Substitutions in a minibinder against a bacterial asparagine synthetase domain-containing protein

The starting design was a 76-residue minibinder modelled against a bacterial asparagine synthetase domain-containing protein, of which the sequence below may be a single domain.

Target sequence: MRYLLQPIPFSVRAYSLPDLFAGKLHAVLFRKWGSRVKGRDWYDMVWFAGRHPSVSLTHLEQRMRQSGNWTEPKSLDAADLRRLLLDAVARLDIDQARAEVVPFVRDRRALDVWSAGFFTDVIGRITPASGTGDKP

Starting binder sequence: DDEEEEEDLIDYAEDIALDILMEEEVDNLEASSHNFTTYVVEFPFNGHRYLAEFTVRFDPESGEIYQVTLTVYRLQ

The predicted pose of the binder on its target:
């Protein structure tokens, strides 16, 4: 142990952008806010939806099952995701979330549009990358 | 145990990688000469220090990001 070469890889992961987006959506839905502010996850979601809206539902489902947040036998589908995100919008204190993000954004005007309607529109842009669930 | 700790660590490192991806606007970089870019960040987690190395790979024809590799090292 003393003469192990350093650094020694502890873990390696490879992601597509739809996989990374799935991880961000999992954080939006289920993160318990340790060292990260809640508003930042929502800001990240907006960034993905505008730039890279394709999401891996398979990867998201895997994370949700691992975290105990998806226990049904059925696969997570796009309607399930939309429902979960709309419920999250309804619970979000948008003014607080905006205030939390202000220190971290270059253009504060990007936050002026934040509203329940805005987030509903953002959620509507999210598209499944693949795996619509229909198999031959 | 070790698998549970590793997953928590990886989740934390993913957030760091996403922060840099967004702050550096990596998806807008003209990385045509190298087809990839690599970022390295040292961070504390559960009483230990770690190094996250993440490499963003670009399709040489489209310029689009097609993969991100995250490697986490434990420092001593």
């Amino acid at each position: 142990m003393r003469y192990l070469l350093q650094p020694i890889p502890f873990s390696v992961r490879a992601y597509s952008l739809p996989d990374l987006f799935a991880g961000k959506l999992h954080a939006v839905l289920f993160r318990k806010w340790g060292s990260r502010v809640k508003g930042r996850d929502w800001y990240d979601m907006v960034w993905f939806a505008g730039r890279h809206p394709s999401v891996s539902l398979t990867h998201l489902e895997q994370r949700m099952r691992q975290s105990g947040n998806w226990t049904e036998p059925k696969s997570l589908d796009a309607a399930d995701l939309r429902r979960l995100l709309l419920d999250a919008v309804a619970r979000l204190d948008i003014d607080q979330a905006r205030a939390e993000v202000v220190p971290f954004v270059r253009d504060r005007r990007a936050l002026d549009v934040w509203s329940a309607g805005f987030f509903t529109d953002v959620i509507g842009r999210i598209t499944p990358a693949s795996g619509t669930g229909d198999k031959p | 145990d070790d698998e549970e700790e590793e997953e928590d660590l990886i989740d934390y490192a993913e957030d760091i990688a996403l922060d840099i991806l967004m702050e550096e606007e990596v998806d807008n970089l003209e990385a045509s000469s190298h087809n990839f870019t690599t970022y390295v960040v040292e961070f504390p987690f559960n009483g230990h220090r770690y190094l996250a190395e993440f490499t963003v790979r670009f399709d040489p024809e489209s310029g689009e990001i097609y993969q991100v590799t995250l490697t986490v090292y434990r420092l001593q």

The binder sat on the target mainly through its first helix and third strand. Strand residues V68, L70 and V72 formed backbone hydrogen bonds along the target strand running from F10 to Y15. The helix presented acidic side chains to target arginines and laid L18 and M22 against the target helix bearing W47 and F48. Binder D27, in a loop, reached target W47, R51 and H52.

Each variant was compared with the best design up to that point, termed the incumbent. All structures and binding outcomes were computational predictions of the interface, untested by experiment.

1. E14D with D19Q, both in the helix, was predicted to bind worse. The shorter D14 kept its hydrogen bond and packing with target Y15 but lost the salt bridge to target R63. Q19 gave up salt bridges to target R36 and R40. Either loss of charge pairing could have contributed, and the starting design remained the incumbent.

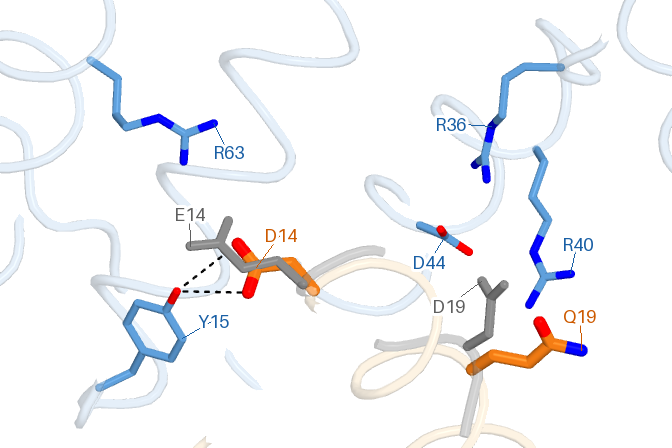
E14D and D19Q near target Y15, R36, R40, D44 and R63, with old side chains in gray, new ones in orange and target residues in blue. Only one of the repeated predictions is pictured each time, with dashes for its possible hydrogen bonds; the description keeps to bonds found in a majority of the models.

2. Computed binding went down sharply when E14D was paired with E23T, and both were discarded. No reliable pose emerged, so the new contacts were unknown. Binder E23, late in the helix, had only grazed target R40 and R106, whereas E14 had engaged target Y15 and R63, making E14D the more plausible cause.

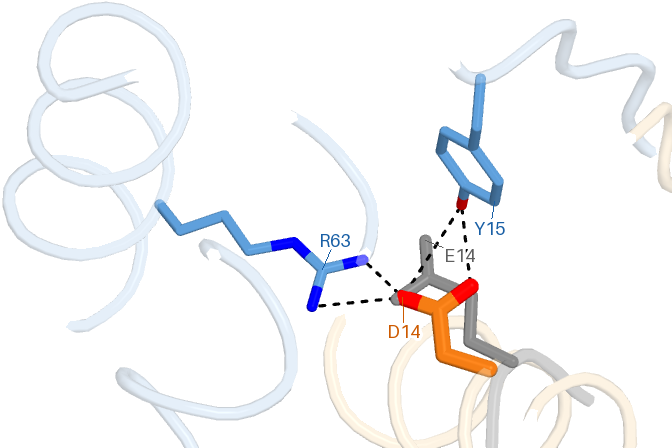
E14D beside target Y15 and R63.

3. I10L in the helix and Y73K in the third strand were together predicted to be severely damaging. Binder Y73 had rested against target P7, I8 and P9, while K73 met target F10 instead, and L10 retained target R13 but not S11. The pose shifted, separating binder D27 from target W47 and R51. Aromatic rings pack well against proline, so losing the ring may have loosened this end of the strand. The incumbent stood.

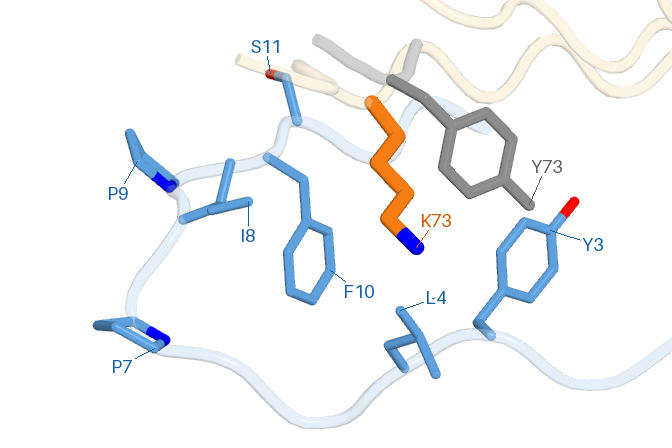
Y73K with target P7, I8, P9, F10 and their neighbours.

4. For Q67M with V68E, adjacent in the third strand, the predicted effect was strongly negative. The variant could not be placed with confidence and was dropped. In the incumbent, Q67 had touched target A14, and V68 had lain against target L20 while its backbone paired with target Y15. A carboxylate was probably ill suited to that nonpolar site, although Q67M was not assessed separately.

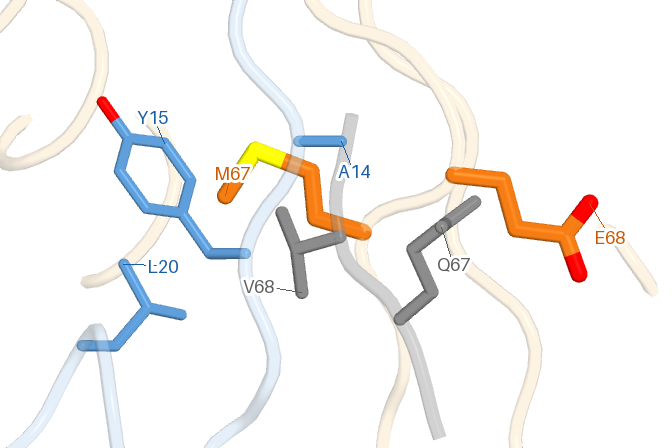
V68E and Q67M laid onto the earlier design's pose, with target A14, Y15 and L20.

5. The helix substitutions A17L and M22I were predicted to boost binding, and both were carried forward. Binder A17 had made no persistent contact, but the longer L17 reached target L20. I22 kept the packing against target D44 and W47 while losing Y43, and binder Y50 gained contact with target F10. Fuller nonpolar coverage of target L20 was a reasonable explanation, though the substitutions could not be credited individually.

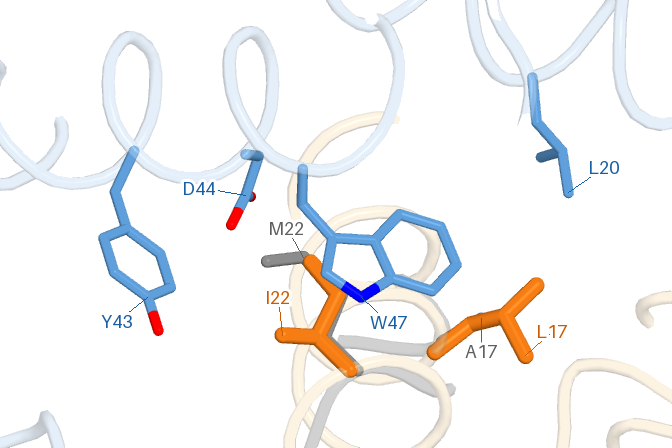
M22I and A17L with target L20, Y43, D44 and W47.

6. A variant carrying E6W and D15N in the helix was predicted to bind much worse and was set aside. W6 lay against target F10 and S11, without the glutamate's hydrogen bond to target S11 or salt bridge to R13. Binder D15 had paired with target K24, R31 and R36, whereas neutral N15 merely brushed the first two. Removing acids from this basic surface probably cost more than tryptophan packing could return.

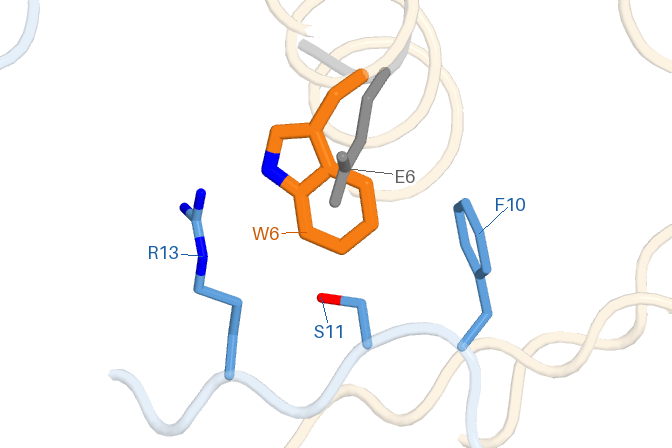
E6W near target F10, S11 and R13.

7. Q67H and L70R, in the third strand, were predicted to diminish binding greatly, and neither was kept. H67 stayed peripheral. R70 preserved the backbone pairing and formed hydrogen bonds to target S11 and Y15, but it lost the leucine's packing on that tyrosine and brought a positive charge close to target R13. Binder E6 also lost its polar contacts with target S11 and R13. Repulsion and lost packing apparently outweighed the new hydrogen bonds.

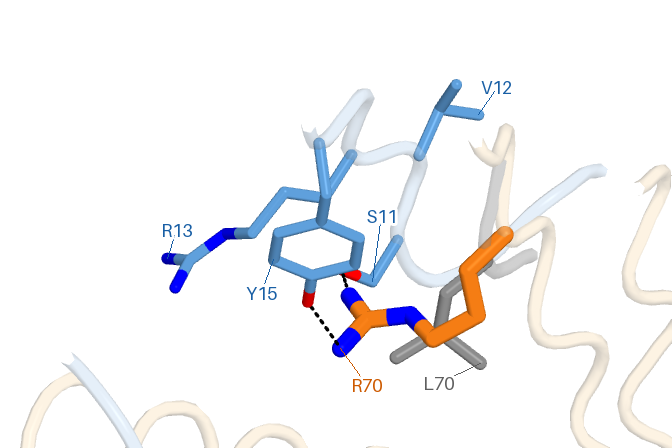
L70R with target S11, V12, R13 and Y15.

8. Combining E14D with L21A in the helix sent computed binding steeply down, leaving the incumbent in place. No dependable pose was obtained. Binder L21 had made only marginal contact with target L20 and W47, while E14 had linked target Y15 and R63. E14D had now fared poorly with three different partners, suggesting that the reach of glutamate mattered as well as its charge.

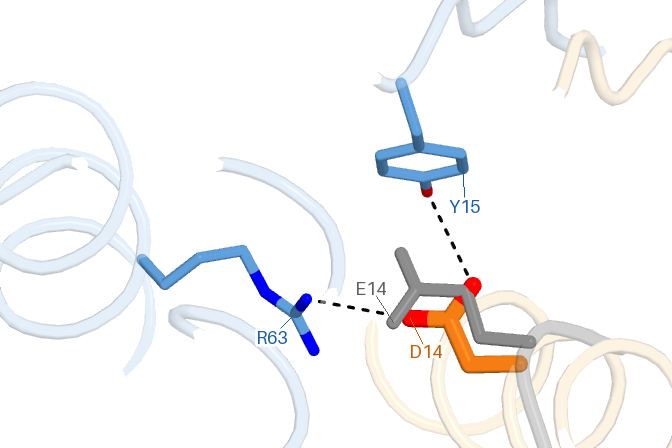
E14D shown with target Y15 and R63.

9. D15Q with I22Y, both helical, was predicted to be damaging and was not adopted. Q15 exchanged salt bridges with target K24, R31 and R36 for hydrogen bonds to target K38 and R40. Y22 packed against target Y43 and W47 and hydrogen-bonded to D44. Elsewhere, binder D11 and E14 both lost target R63, and binder L17 lost target L20. The new contacts seemed to come at the expense of better ones along the helix.

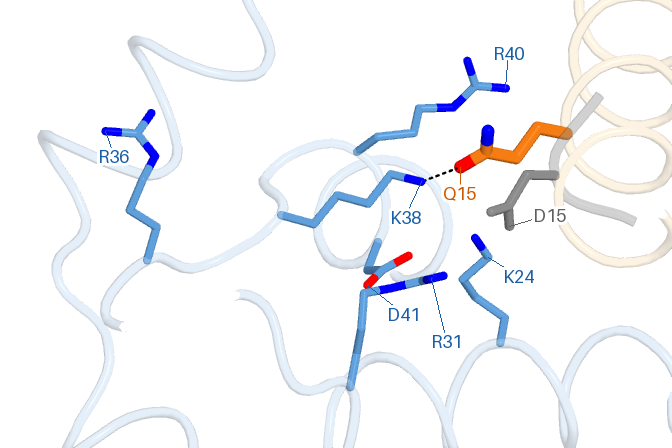
D15Q among target K24, R31, R36, K38, R40 and D41.

10. E14G in the helix with D27F in the loop had a large negative predicted effect, so the incumbent was retained. Glycine left no side chain to engage target Y15 or R63, and it also tends to destabilize helices. F27 still met target W47 but lacked the salt bridge to target R51 and the hydrogen bond to H52. Either set of losses might have explained the result.

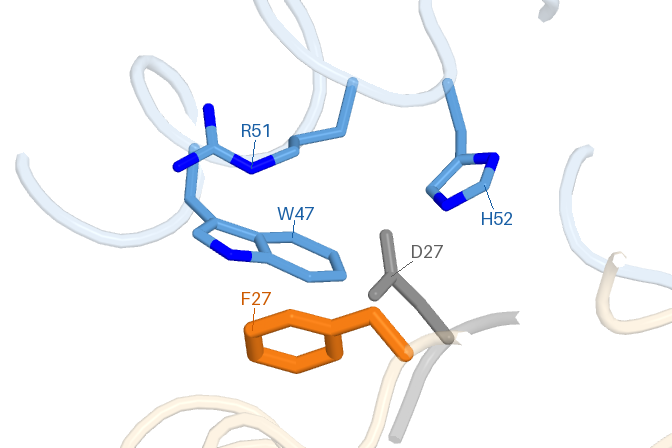
D27F beside target W47, R51 and H52.

11. With L70I and V72I in the third strand, the design was predicted to bind better and became the incumbent. I70 kept its backbone bond to target R13 and its packing on Y15, and I72 kept the backbone bonds to target F10 and S11. The contacts did not explain the gain. Isoleucine favors strand conformations more than leucine does, which may have helped support the pairing.

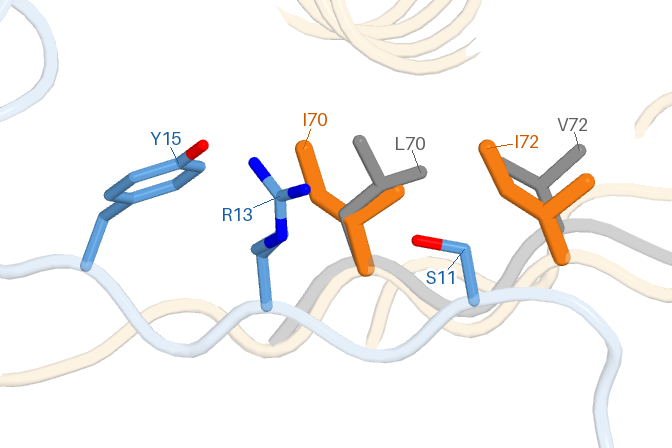
L70I and V72I with target S11, R13 and Y15.

12. D19A in the helix and Q67E in the third strand were predicted to be tolerated, with essentially no change, and were not carried forward. A19 lost the salt bridges to target R36 and R40 but also removed a negative charge from beside target D44. E67 rested on target A14. Attraction and repulsion at binder D19 may have roughly cancelled, leaving its salt bridges worth less than they appeared.

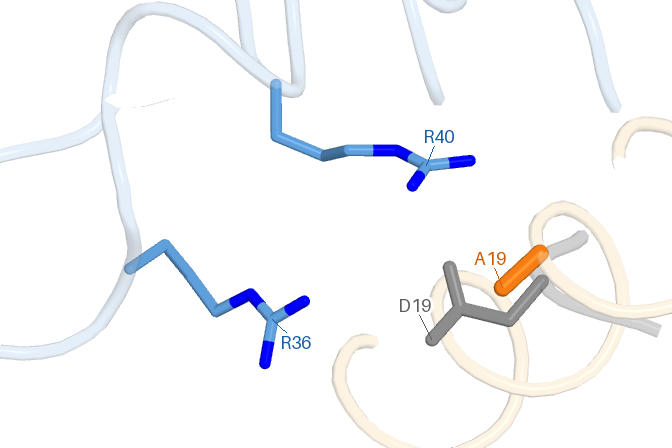
D19A near target R36 and R40.

13. Computed binding went up with the neighbouring helix substitutions L18I and D19S, and both entered the incumbent. Binder L18 had touched only target F48, whereas I18 also reached target L20, K24 and D44. S19 hydrogen-bonded to target R40 without placing a like charge near D44, and binder L21 settled against target W47. Broader packing and reduced repulsion were both plausible contributors.

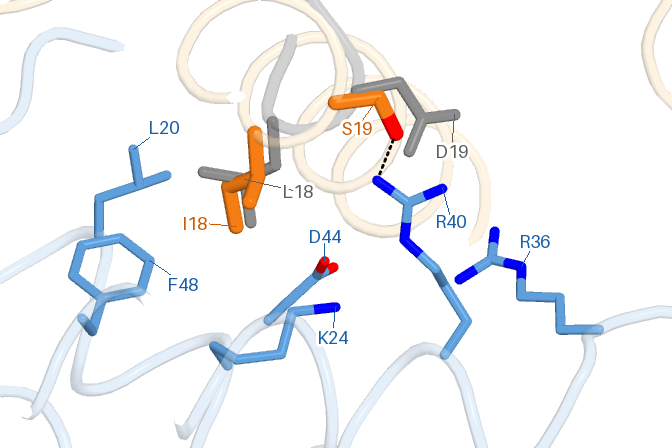
L18I and D19S with target L20, K24, R36, R40, D44 and F48.

14. D11E in the helix with I70F in the third strand left computed binding about level, and the incumbent stayed. The salt bridge from binder position 11 moved from target R63 to R31. F70 kept the backbone bond and the contact with target Y15, adding packing on target R13, while binder L21 lost target W47. Position 70 thus appeared to have room for a larger nonpolar side chain.

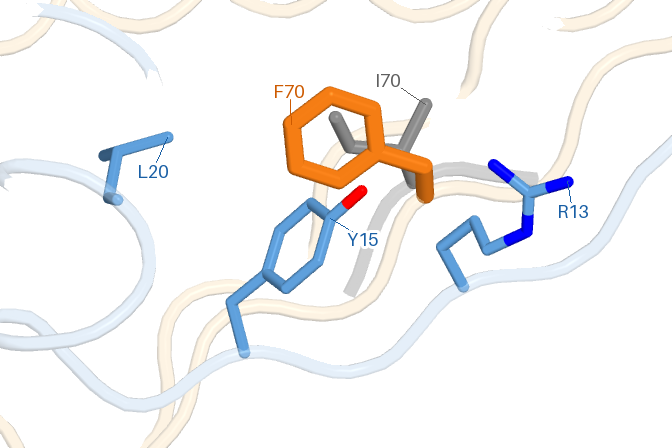
I70F beside target R13, Y15 and L20.

15. The predicted effect of E6L with V40Y was neutral, and neither was retained. Near the start of the helix, L6 replaced polar contacts to target S11 and R13 with packing on target F10. Binder position 40, in the first strand, had no lasting target contact with either side chain. The apparent dispensability of E6 hinted that D15N or the bulk of tryptophan lay behind the decline in variant 6.

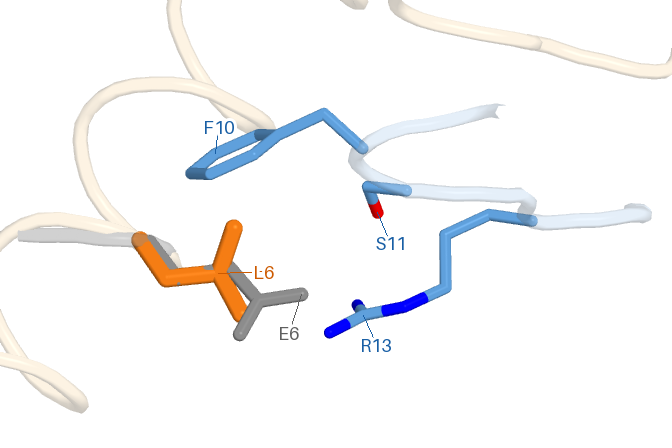
E6L with target F10, S11 and R13.

16. D11E with Y73F was predicted to be tolerated without a clear gain, so the incumbent was unchanged. Helix residue E11 lost the salt bridge to target R63 and this time only skimmed the surface. On the strand, F73 packed against target P7, I8 and P9, much as tyrosine had against target Q6, I8 and P9. Taken with variant 3, this suggested that the ring mattered more than its hydroxyl.

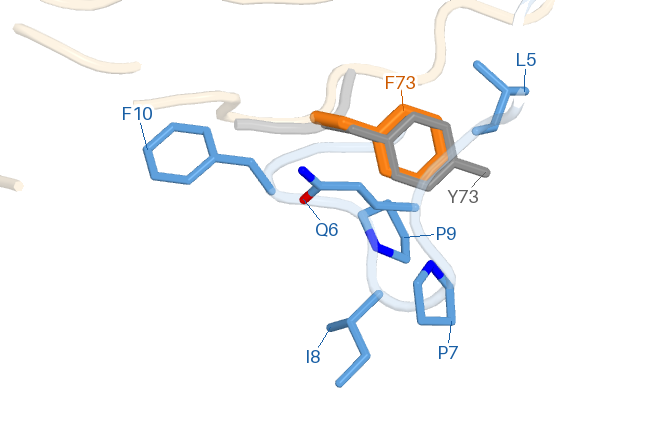
Y73F along the target segment from L5 to F10.

17. The helix pair I10M and L17F was predicted to be advantageous and was adopted. Binder I10 had touched only target R13, while the longer, flexible M10 spanned target S11, R13 and Y15. F17 maintained contact with target L20. Binder D27, V68 and T71 gained packing on target W47, L20 and V12, respectively, although some other packing was lost. The two side chains may jointly have filled the interface more closely.

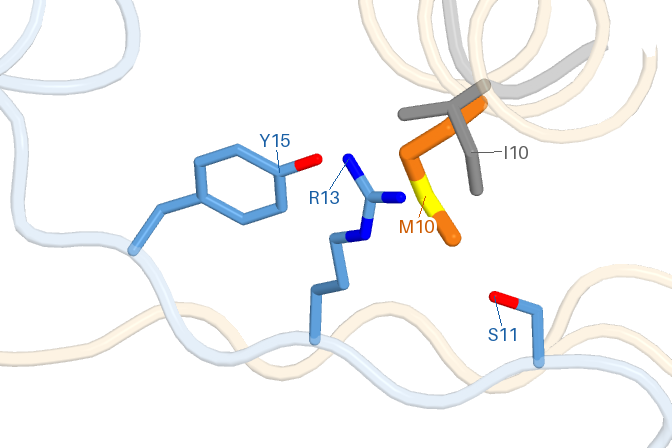
I10M near target S11, R13 and Y15.

18. E6K in the helix with I65V in a loop made little difference to computed binding, and the pair was not kept. K6 lay against target F10 in place of the glutamate's contacts with target S11, and V65 preserved the packing on target L17. Tolerance of a charge reversal was further evidence that binder position 6 did not need an acid.

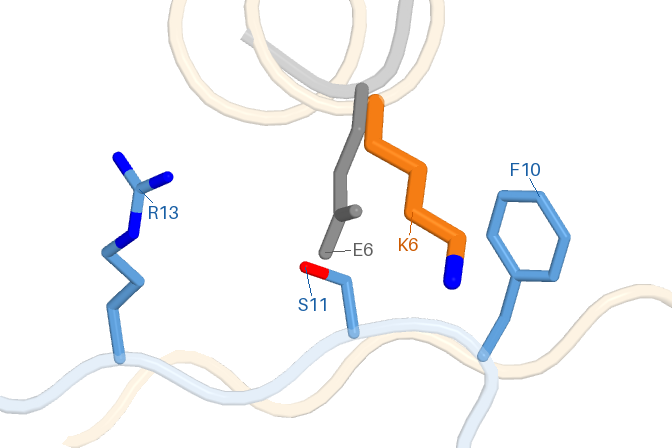
E6K beside target F10, S11 and R13.

The best design overall was variant 17, which carried I10M, A17F, L18I, D19S, M22I, L70I and V72I relative to the start. It was predicted to bind far better than the starting design, and its interface was modelled with confidence.

Final binder sequence: DDEEEEEDLMDYAEDIFISILIEEEVDNLEASSHNFTTYVVEFPFNGHRYLAEFTVRFDPESGEIYQVTITIYRLQ

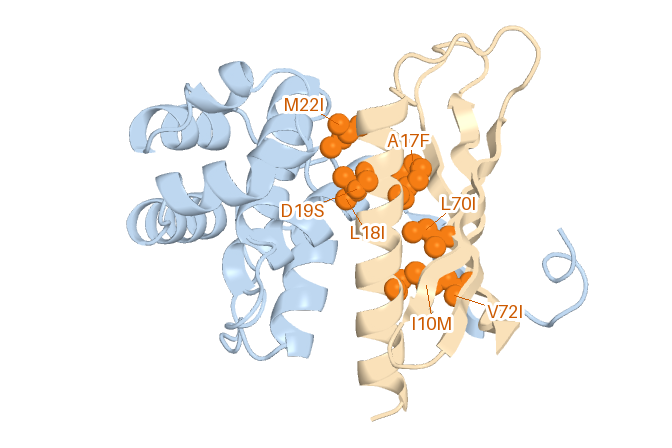
The whole final complex, with the target in pale blue, the binder in pale orange and side chains that differ from the start as orange spheres.

Against this target, the predictions favored a binder strand whose positions 68, 70 and 72 paired through the backbone with target F10 to Y15 and carried nonpolar side chains, here valine and isoleucine. An aromatic ring at binder position 73 suited the target's P7 to P9 segment. On the binder helix, they favored methionine at 10 across the target strand, a large hydrophobic residue at 17 against target L20, and isoleucines at 18 and 22 against target D44, W47 and F48. Because substitutions came in pairs, these individual preferences remained inferences.

The favored polar residues were glutamate at binder position 14 for target Y15 and R63, aspartate at 15 for target K24 and R31, and aspartate at 27 for target R51 and H52. A small neutral residue suited binder position 19, while 6, 11, 65 and 67 allowed some variation. The predictions argued against shortening binder E14, neutralizing the acids at 14, 15 or 27, and placing charged side chains at 68, 70 or 73.